Q: A tryptophan sits among the proline-rich loops of this site on a mannose-6-phosphate isomerase-like cupin from Micrococcales.

The target is: MPAEATGTKLNRMKVVRESERESLWFLGDNVQMLIDGSDTEGRMVMAYQHARASSQPPLHEHDNEDEIFFILQGEIKFWTADTVVTLSAGDCILLPKDEPHTFQVSPNSEAKWLVIMTPGGFDTFYRAVGTPAQYPGPPRDWSMDSETEERLETAASACGIKLLGPPGTLPEPRG

The starting minibinder is: MKSEEPYYTIKLEKTDDGTVVLVKMFDKDGKEVYRMVPFYDTPQHKWQLDMTKKFAKKKGFKRV

Backbone model:
């Protein structure tokens, strides 16, 4: 109530309870927004991601963001030009901007992780491509339709995300 | 003269852990290009396969 337009002080502290999370279905995964770019004046974004066994994104790279995974549950294999590594709960990886990468959730179990990106901006991409989740967790039956594919291509271009190959495509090893 | 053009294959193989989709892409000389991991036959594989077919078609690969 006291937060009038004139004289309003920005409140930088933020609490996001689990029940309050914005929850999206994003390319067959569940992405739940925690900290938006606007919360941090564009400095970072944080989300919680839950994916089924064998989930994998297109091969991609970020023009703008360093991306950090902190694994909460399950196993995820990562491919970059320099390394191939499998990580599990408690492990952390930094995927630098301008570096092609992809990952695959183990075929043996689902995975859950925090994704942290700096600077902020990737929240726009999540929302442009994703749709509101209708129930907890990843969608039971999800497929790419032409509308979503067009949104993906448009949003990727607008957000500086290079899509280098379909899911399953590996980056070329550094020479 | 399909062996004279870039081409790709899609195979379903049964393993002890389930059915796997294998996609391989080859240049006209039969050399594999674009390294790809196999993926399990799950609801997610449909969009992966569809995007892979579109990618191959856009790059001029023919399905064999």
């Amino acid at each position: 109530m006291p937060a009038e337009a004139t004289g309003t002080k920005l409140n930088r502290m933020k609490v996001v309870r689990e029940s309050e999370r914005e929850s999206l279905w994003f390319l067959g995964d569940n992405v739940q927004m925690l900290i938006d770019g606007s919360d941090t004046e564009g400095r970072m974004v944080m989300a919680y991601q839950h994916a089924r066994a064998s989930s994998q994104p297109p091969l991609h790279e970020h023009d703008n963001e360093d991306e950090i995974f902190f694994i909460l549950q399950g196993e995820i294999k990562f491919w970059t030009a320099d390394t191939v590594v499998t990580l599990s709960a408690g492990d952390c990886i930094l995927l630098p901007k301008d570096e092609p990468h992809t990952f695959q959730v183990s075929p043996n179990s689902e995975a859950k992780w925090l994704v942290i990106m700096t600077p902020g901006g990737f929240d726009t991409f999540y929302r442009a491509v994703g749709t509101p989740a209708q129930y907890p967790g990843p969608p039971r039956d999800w497929s790419m339709d032409s509308e979503t594919e067009e949104r993906l291509e448009t949003a990727a271009s607008a957000c500086g995300i290079k899509l280098l190959g379909p899911p399953g495509t590996l980056p070329e090893p550094r020479g | 003269m399909k062996s004279e053009e870039p081409y790709y294959t899609i195979k379903l193989e049964k393993t002890d852990d389930g059915t796997v989709v294998l996609v391989k892409m080859f240049d006209k000389d039969g050399k594999e290009v674009y390294r790809m991991v196999p993926f399990y036959d799950t609801p997610q594989h449909k969009w992966q396969l569809d995007m892979t077919k579109k990618f191959a078609k856009k790059k001029g690969f023919k399905r064999v």

How do they meet?

A: All structures and outcomes here are computed predictions, not measurements. The binder's third strand makes backbone hydrogen bonds with target Gly168 and Leu170. Its helix sets Trp47 against that tryptophan, Trp142, and covers the target's Gly165, Pro166 and Pro167. Each variant is compared with the baseline, the best design so far.

Q: What do Trp47 to Leu and Met51 to Phe do in the binder's helix?

A: Predicted affinity falls. Leu47 still meets target Trp142 but loses Leu27, Pro58, Met144 and Pro167. Phe51 covers some of that surface, apparently without compensating, and binder Lys54 loses its salt bridge to target Glu149.

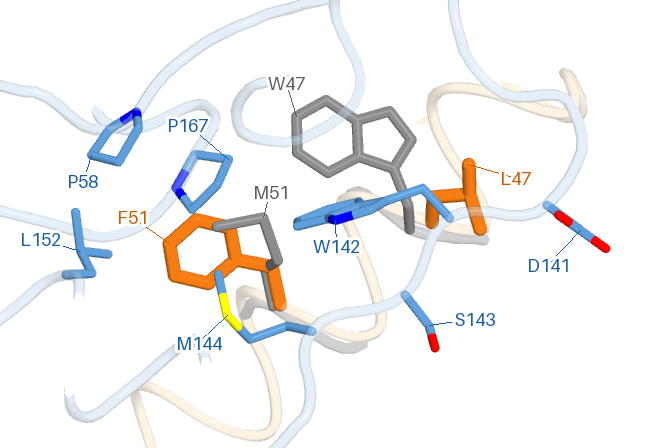
Trp47 to Leu and Met51 to Phe near target Trp142 and Met144, with old side chains gray, new ones orange and target residues blue. In every panel, a dashed line is a polar contact in that particular model; some don't hold up in repeat predictions, and the text doesn't count them.

Q: And Arg35 to Lys in the strand, with Gln48 to Thr in the helix?

A: This variant comes out behind in the prediction. Lys35 keeps the backbone pairing with target Leu170 but drops a hydrogen bond to Pro171, while the shorter Thr48 no longer reaches target Gln56.

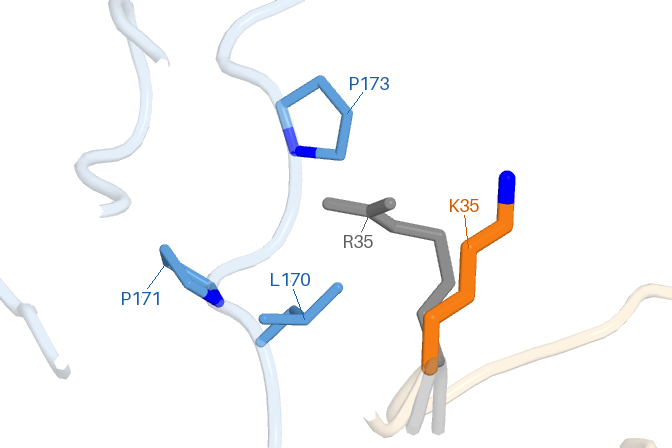
Arg35 to Lys beside target Leu170 and Pro171.

Q: What about Tyr40 to Phe, in a loop, with Gln48 to Pro?

A: Predicted affinity is about the same. Phe40 stays against target Pro107 and adds Ser54, perhaps offsetting the contact with target Gln56 that Pro48 gives up.

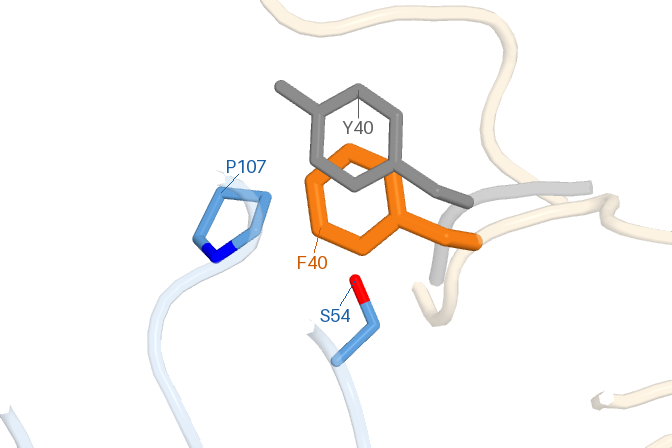
Tyr40 to Phe beside target Ser54 and Pro107.

Q: How do Met36 to Leu in the strand and Phe55 to Leu in the helix fare?

A: The variant is far less likely to bind, by the model, which finds no reliable placement for it. In the baseline, Met36 lies on target Gly168 and Thr169, and Phe55 on Gly165 and Pro166. A flat ring may suit that exposed backbone better than leucine, though either swap could be responsible.

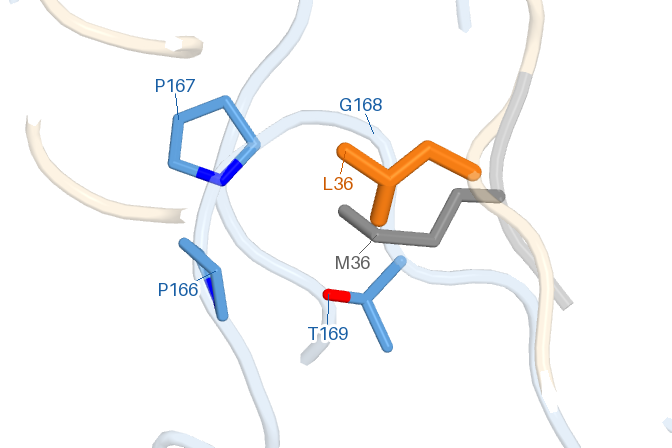
Met36 to Leu near target Gly168 and Thr169.

Q: Suppose the strand takes Arg35 to Trp and Val37 to Arg?

A: The calculation strongly disfavors this and gives no trustworthy complex. Val37 normally nestles against target Trp79 and Leu170, a greasy spot that probably accommodates a long, charged side chain poorly. The bulk of Trp35 may contribute.

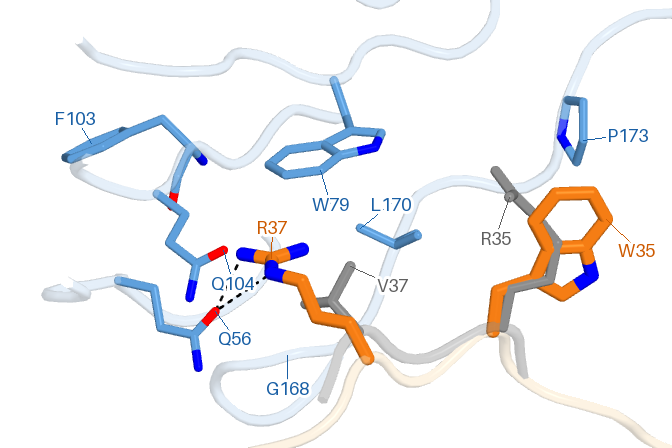
Val37 to Arg and Arg35 to Trp near target Trp79 and Leu170.

Q: What of Met51 to Lys and Thr52 to Ile, neighbors in the helix?

A: Predicted affinity falls sharply, and the binder's position becomes uncertain. The original residues rest on target Pro167 and Pro166, respectively. Those nonpolar rings may tolerate added charge or bulk badly.

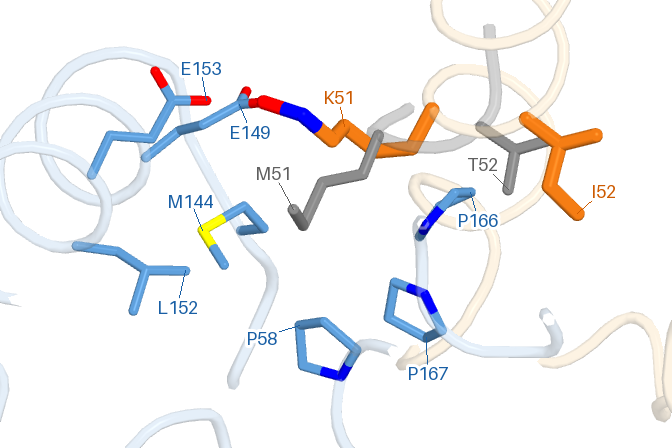
Met51 to Lys and Thr52 to Ile near target Pro166 and Pro167.

Q: And Arg35 to Ile, with Pro43 to Gln in the helix?

A: The prediction hardly moves. Ile35 loses the bond to target Pro171 but preserves the pairing with Leu170, suggesting that the backbone matters more here. Binder position 43 only grazes the target either way.

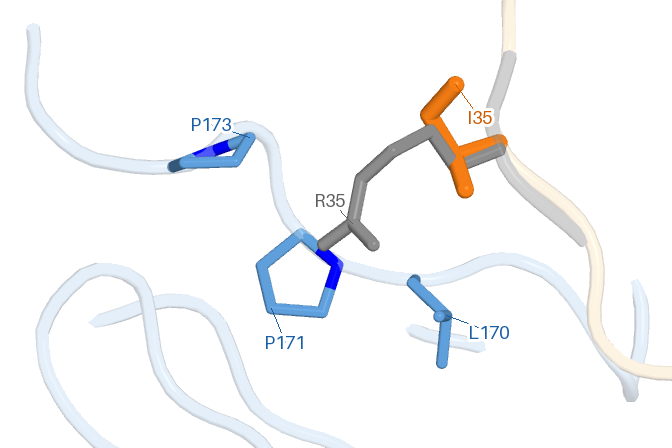
Arg35 to Ile beside target Leu170 and Pro171.

Q: What happens with Phe39 to Tyr in the strand and Gln48 to Lys?

A: The pair comes out ahead in the prediction, and both swaps enter the baseline. Lys48 keeps glutamine's contact with target Gln56 and trades Pro167 for a hydrogen bond to the Ser54 backbone, a natural partner for its amine. Tyr39 makes no consistent contact, so lysine is the likelier cause, though it isn't tested alone.

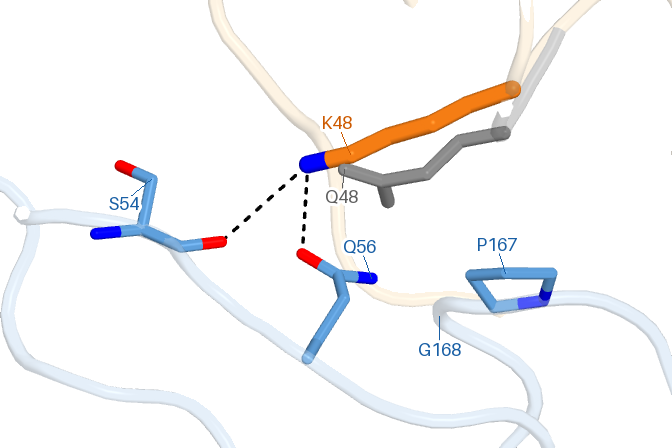
Gln48 to Lys near target Ser54 and Gln56.

Q: From there, what about Pro38 to Met in the strand and Thr52 to Ala?

A: Predicted affinity rises greatly, making this the baseline. Both new side chains only brush the target, Ala52 easing off Pro166. Nearby, binder Val37 leaves target Trp79 but gains a backbone hydrogen bond to Gln56, and binder Tyr39 settles on target Gln104. Removing proline may relax the strand, or alanine may help the helix seat itself.

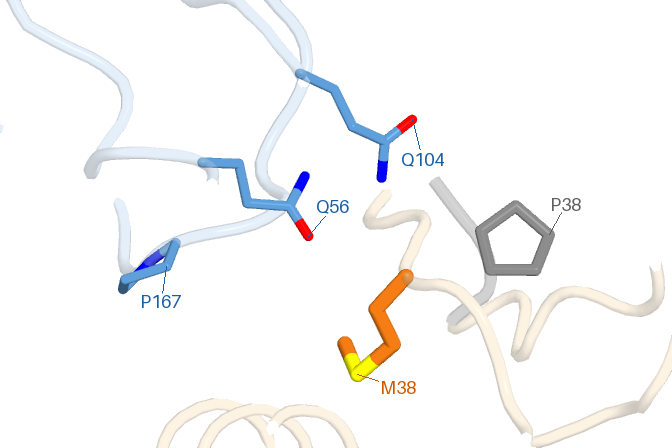
Pro38 to Met near target Gln56, Gln104 and Pro167.

Q: How does the strand take Tyr34 to Phe and Met36 to Tyr?

A: They are predicted to destabilize the complex severely. Phe34 remains peripheral, and Tyr36 retains target Pro166 and Thr169 but loses Gly168. The binder shifts, separating its Arg35 from target Leu170, possibly because the ring at 36 crowds the paired backbones.

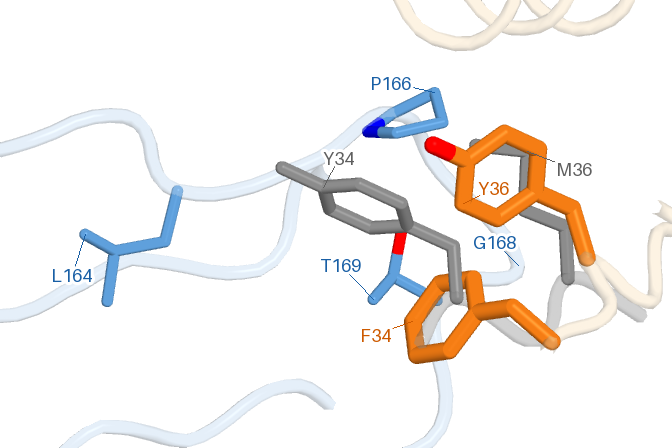
Met36 to Tyr and Tyr34 to Phe near target Pro166 and Thr169.

Q: And Met36 to Phe, with Gln44 to Ser in the helix?

A: The calculation disfavors it. Phe36 touches the same residues as methionine, whereas the short Ser44 loses glutamine's hydrogen bond to the target's Ala53 backbone and its contact with Ser54. That points toward position 44 without clearing the ring.

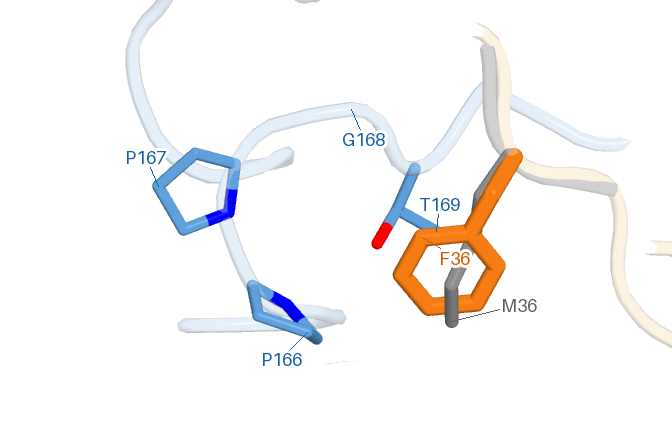
Met36 to Phe beside target Pro166, Gly168 and Thr169.

Q: What do Tyr39 to Arg and Phe55 to Ile give?

A: A large fall in predicted affinity. Arg39 abandons target Gln104 and Pro107, and Ile55 slides from target Pro166 toward Leu164. The binder moves and loses its pairing with target Leu170, suggesting that one or both rings help hold it in register.

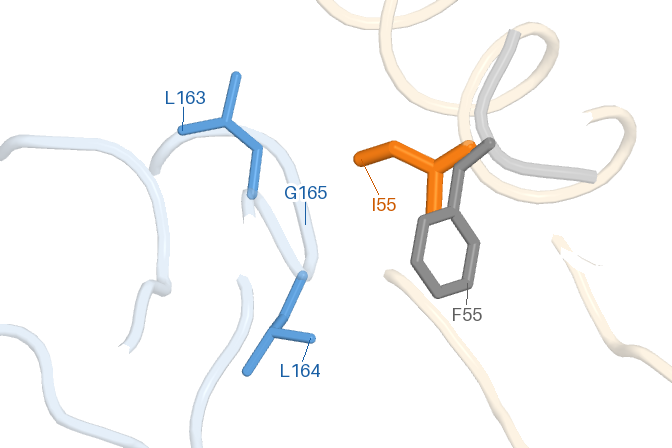
Phe55 to Ile near target Leu164 and Gly165.

Q: How about Lys48 to Ile with Phe55 to Tyr?

A: By the model, binding is much less likely. Ile48 touches target Gln56 and Pro167, but its hydrocarbon side chain cannot replace lysine's hydrogen bonds to Ser54 and Gln56. Tyr55 comes away from target Gly165 and Pro166, and the displaced binder again loses Leu170.

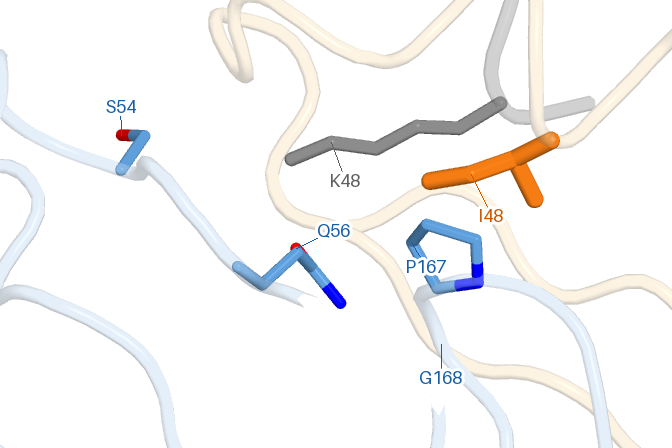
Lys48 to Ile near target Ser54, Gln56 and Pro167.

Q: And Asp17 to Met, in a loop, with Met51 to Leu?

A: It is roughly level with the baseline in the prediction. Either residue at 17 leans on target Pro107. Leu51 lets go of target Pro166 and Pro167 but keeps Met144 and Glu149, which seems sufficient.

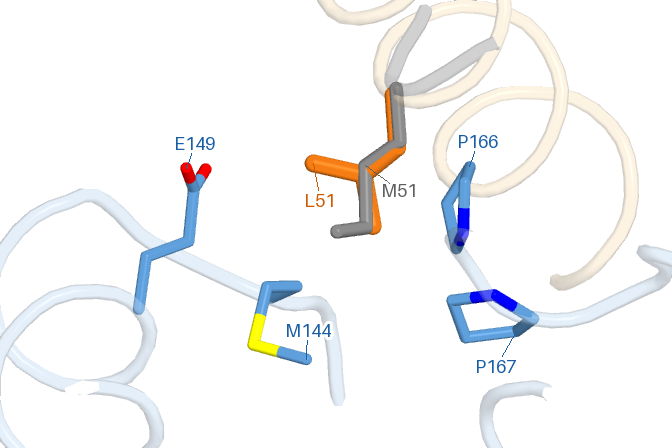
Met51 to Leu near target Met144, Glu149 and Pro167.

Q: What follows from Val37 to Ser and Lys48 to Arg?

A: The swaps are predicted to destabilize the complex. Arg48 preserves lysine's hydrogen bonds, and Ser37 even adds a backbone bond to target Gln104. The likelier cost is losing valine's nonpolar contact with target Leu170.

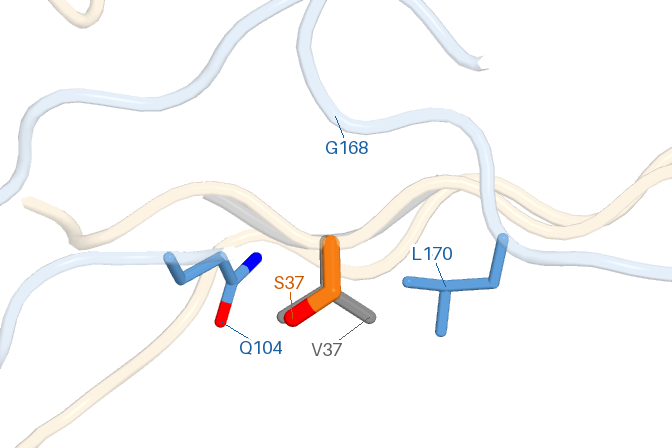
Val37 to Ser near target Gln104, Gly168 and Leu170.

Q: What about Arg35 to Gln and Tyr39 to Phe?

A: The calculation has no real preference. Gln35 still pairs with target Leu170, and Phe39 still covers target Gln104 and Pro107, so the charge and the hydroxyl both appear dispensable.

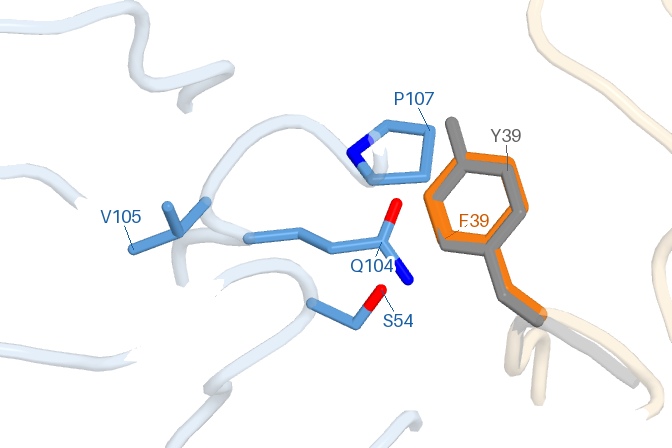
Tyr39 to Phe beside target Gln104 and Pro107.

Q: And Met36 to Ile, with His45 to Ile in the helix?

A: This variant is favored by the calculation and becomes the baseline. Ile36 covers target Pro166, Gly168 and Thr169 just as methionine does, position 45 has no lasting contact, and binder Thr42 gains target Ser54. The contacts explain little, though isoleucine's preference for strands may help at 36.

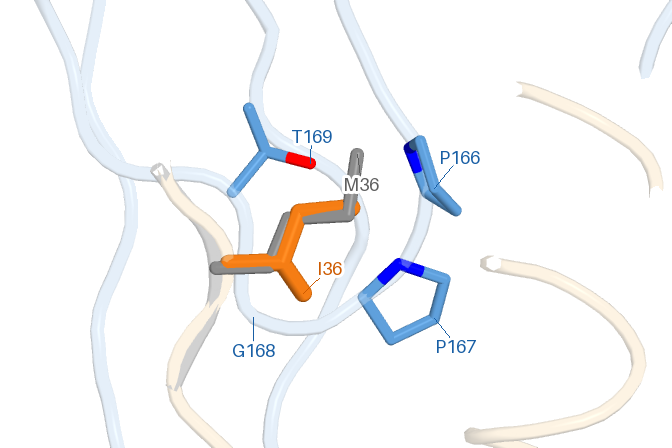
Met36 to Ile beside target Pro166, Gly168 and Thr169.

Q: What do Met38 to His and Phe55 to Met do?

A: They come out far behind in the prediction, with no dependable bound arrangement. Met38 only skims the target, whereas Phe55 covers its Gly165 and Pro166. Losing that ring is a plausible cause, but the histidine could also matter.

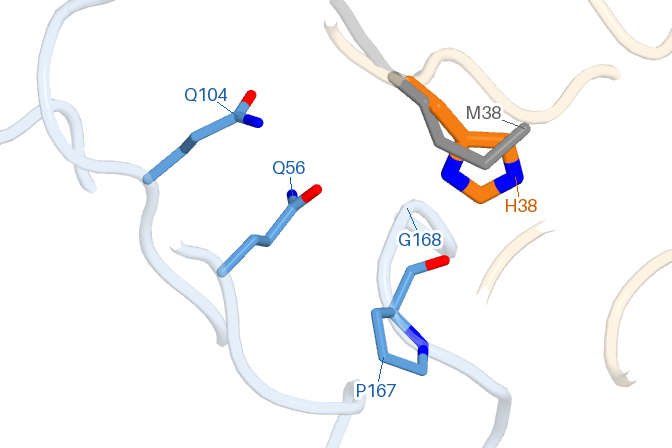
Met38 to His near target Gln56, Gln104 and Pro167.

Q: Which design is best overall?

A: The one carrying Met36 to Ile, Pro38 to Met, Phe39 to Tyr, His45 to Ile, Gln48 to Lys and Thr52 to Ala. It is far ahead of the start in the prediction, with a confidently modelled interface.

Its sequence is: MKSEEPYYTIKLEKTDDGTVVLVKMFDKDGKEVYRIVMYYDTPQIKWKLDMAKKFAKKKGFKRV

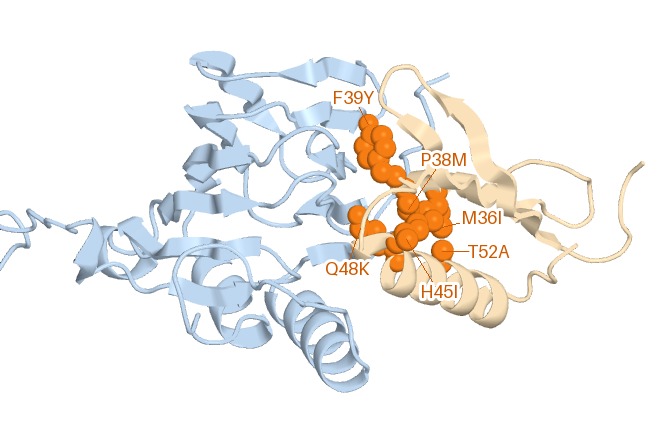
The final complex, with the target pale blue, the binder pale orange and side chains that differ from the start as orange spheres.

Q: So what does this target want from a binder?

A: Since the swaps come in pairs, individual preferences are inferences. The predictions favor a strand bonded to the backbone of target Gly168 and Leu170. Along it, they favor isoleucine at binder position 36, a compact nonpolar valine at 37 against target Leu170, and an aromatic ring at 39 over target Gln104 and Pro107. Binder position 35 accepts arginine, isoleucine or glutamine, and Met38 with Ala52 is strongly favored as a pair.

In the helix, they favor hydrogen bond donors, Gln44 and Lys48, facing the target loop from Ala53 to Gln56. Binder Trp47 and methionine or leucine at 51 supply nonpolar cover around target Met144, binder Lys54 pairs with target Glu149, and Phe55 lies over target Gly165 and Pro166.

Every variant replacing Phe55 is strongly disfavored, even with tyrosine. The predictions also argue against leucine or rings at binder position 36, polar or charged residues at 37, shrinking 44 or 47, threonine or isoleucine at 48, and charge at 51 combined with bulk at 52.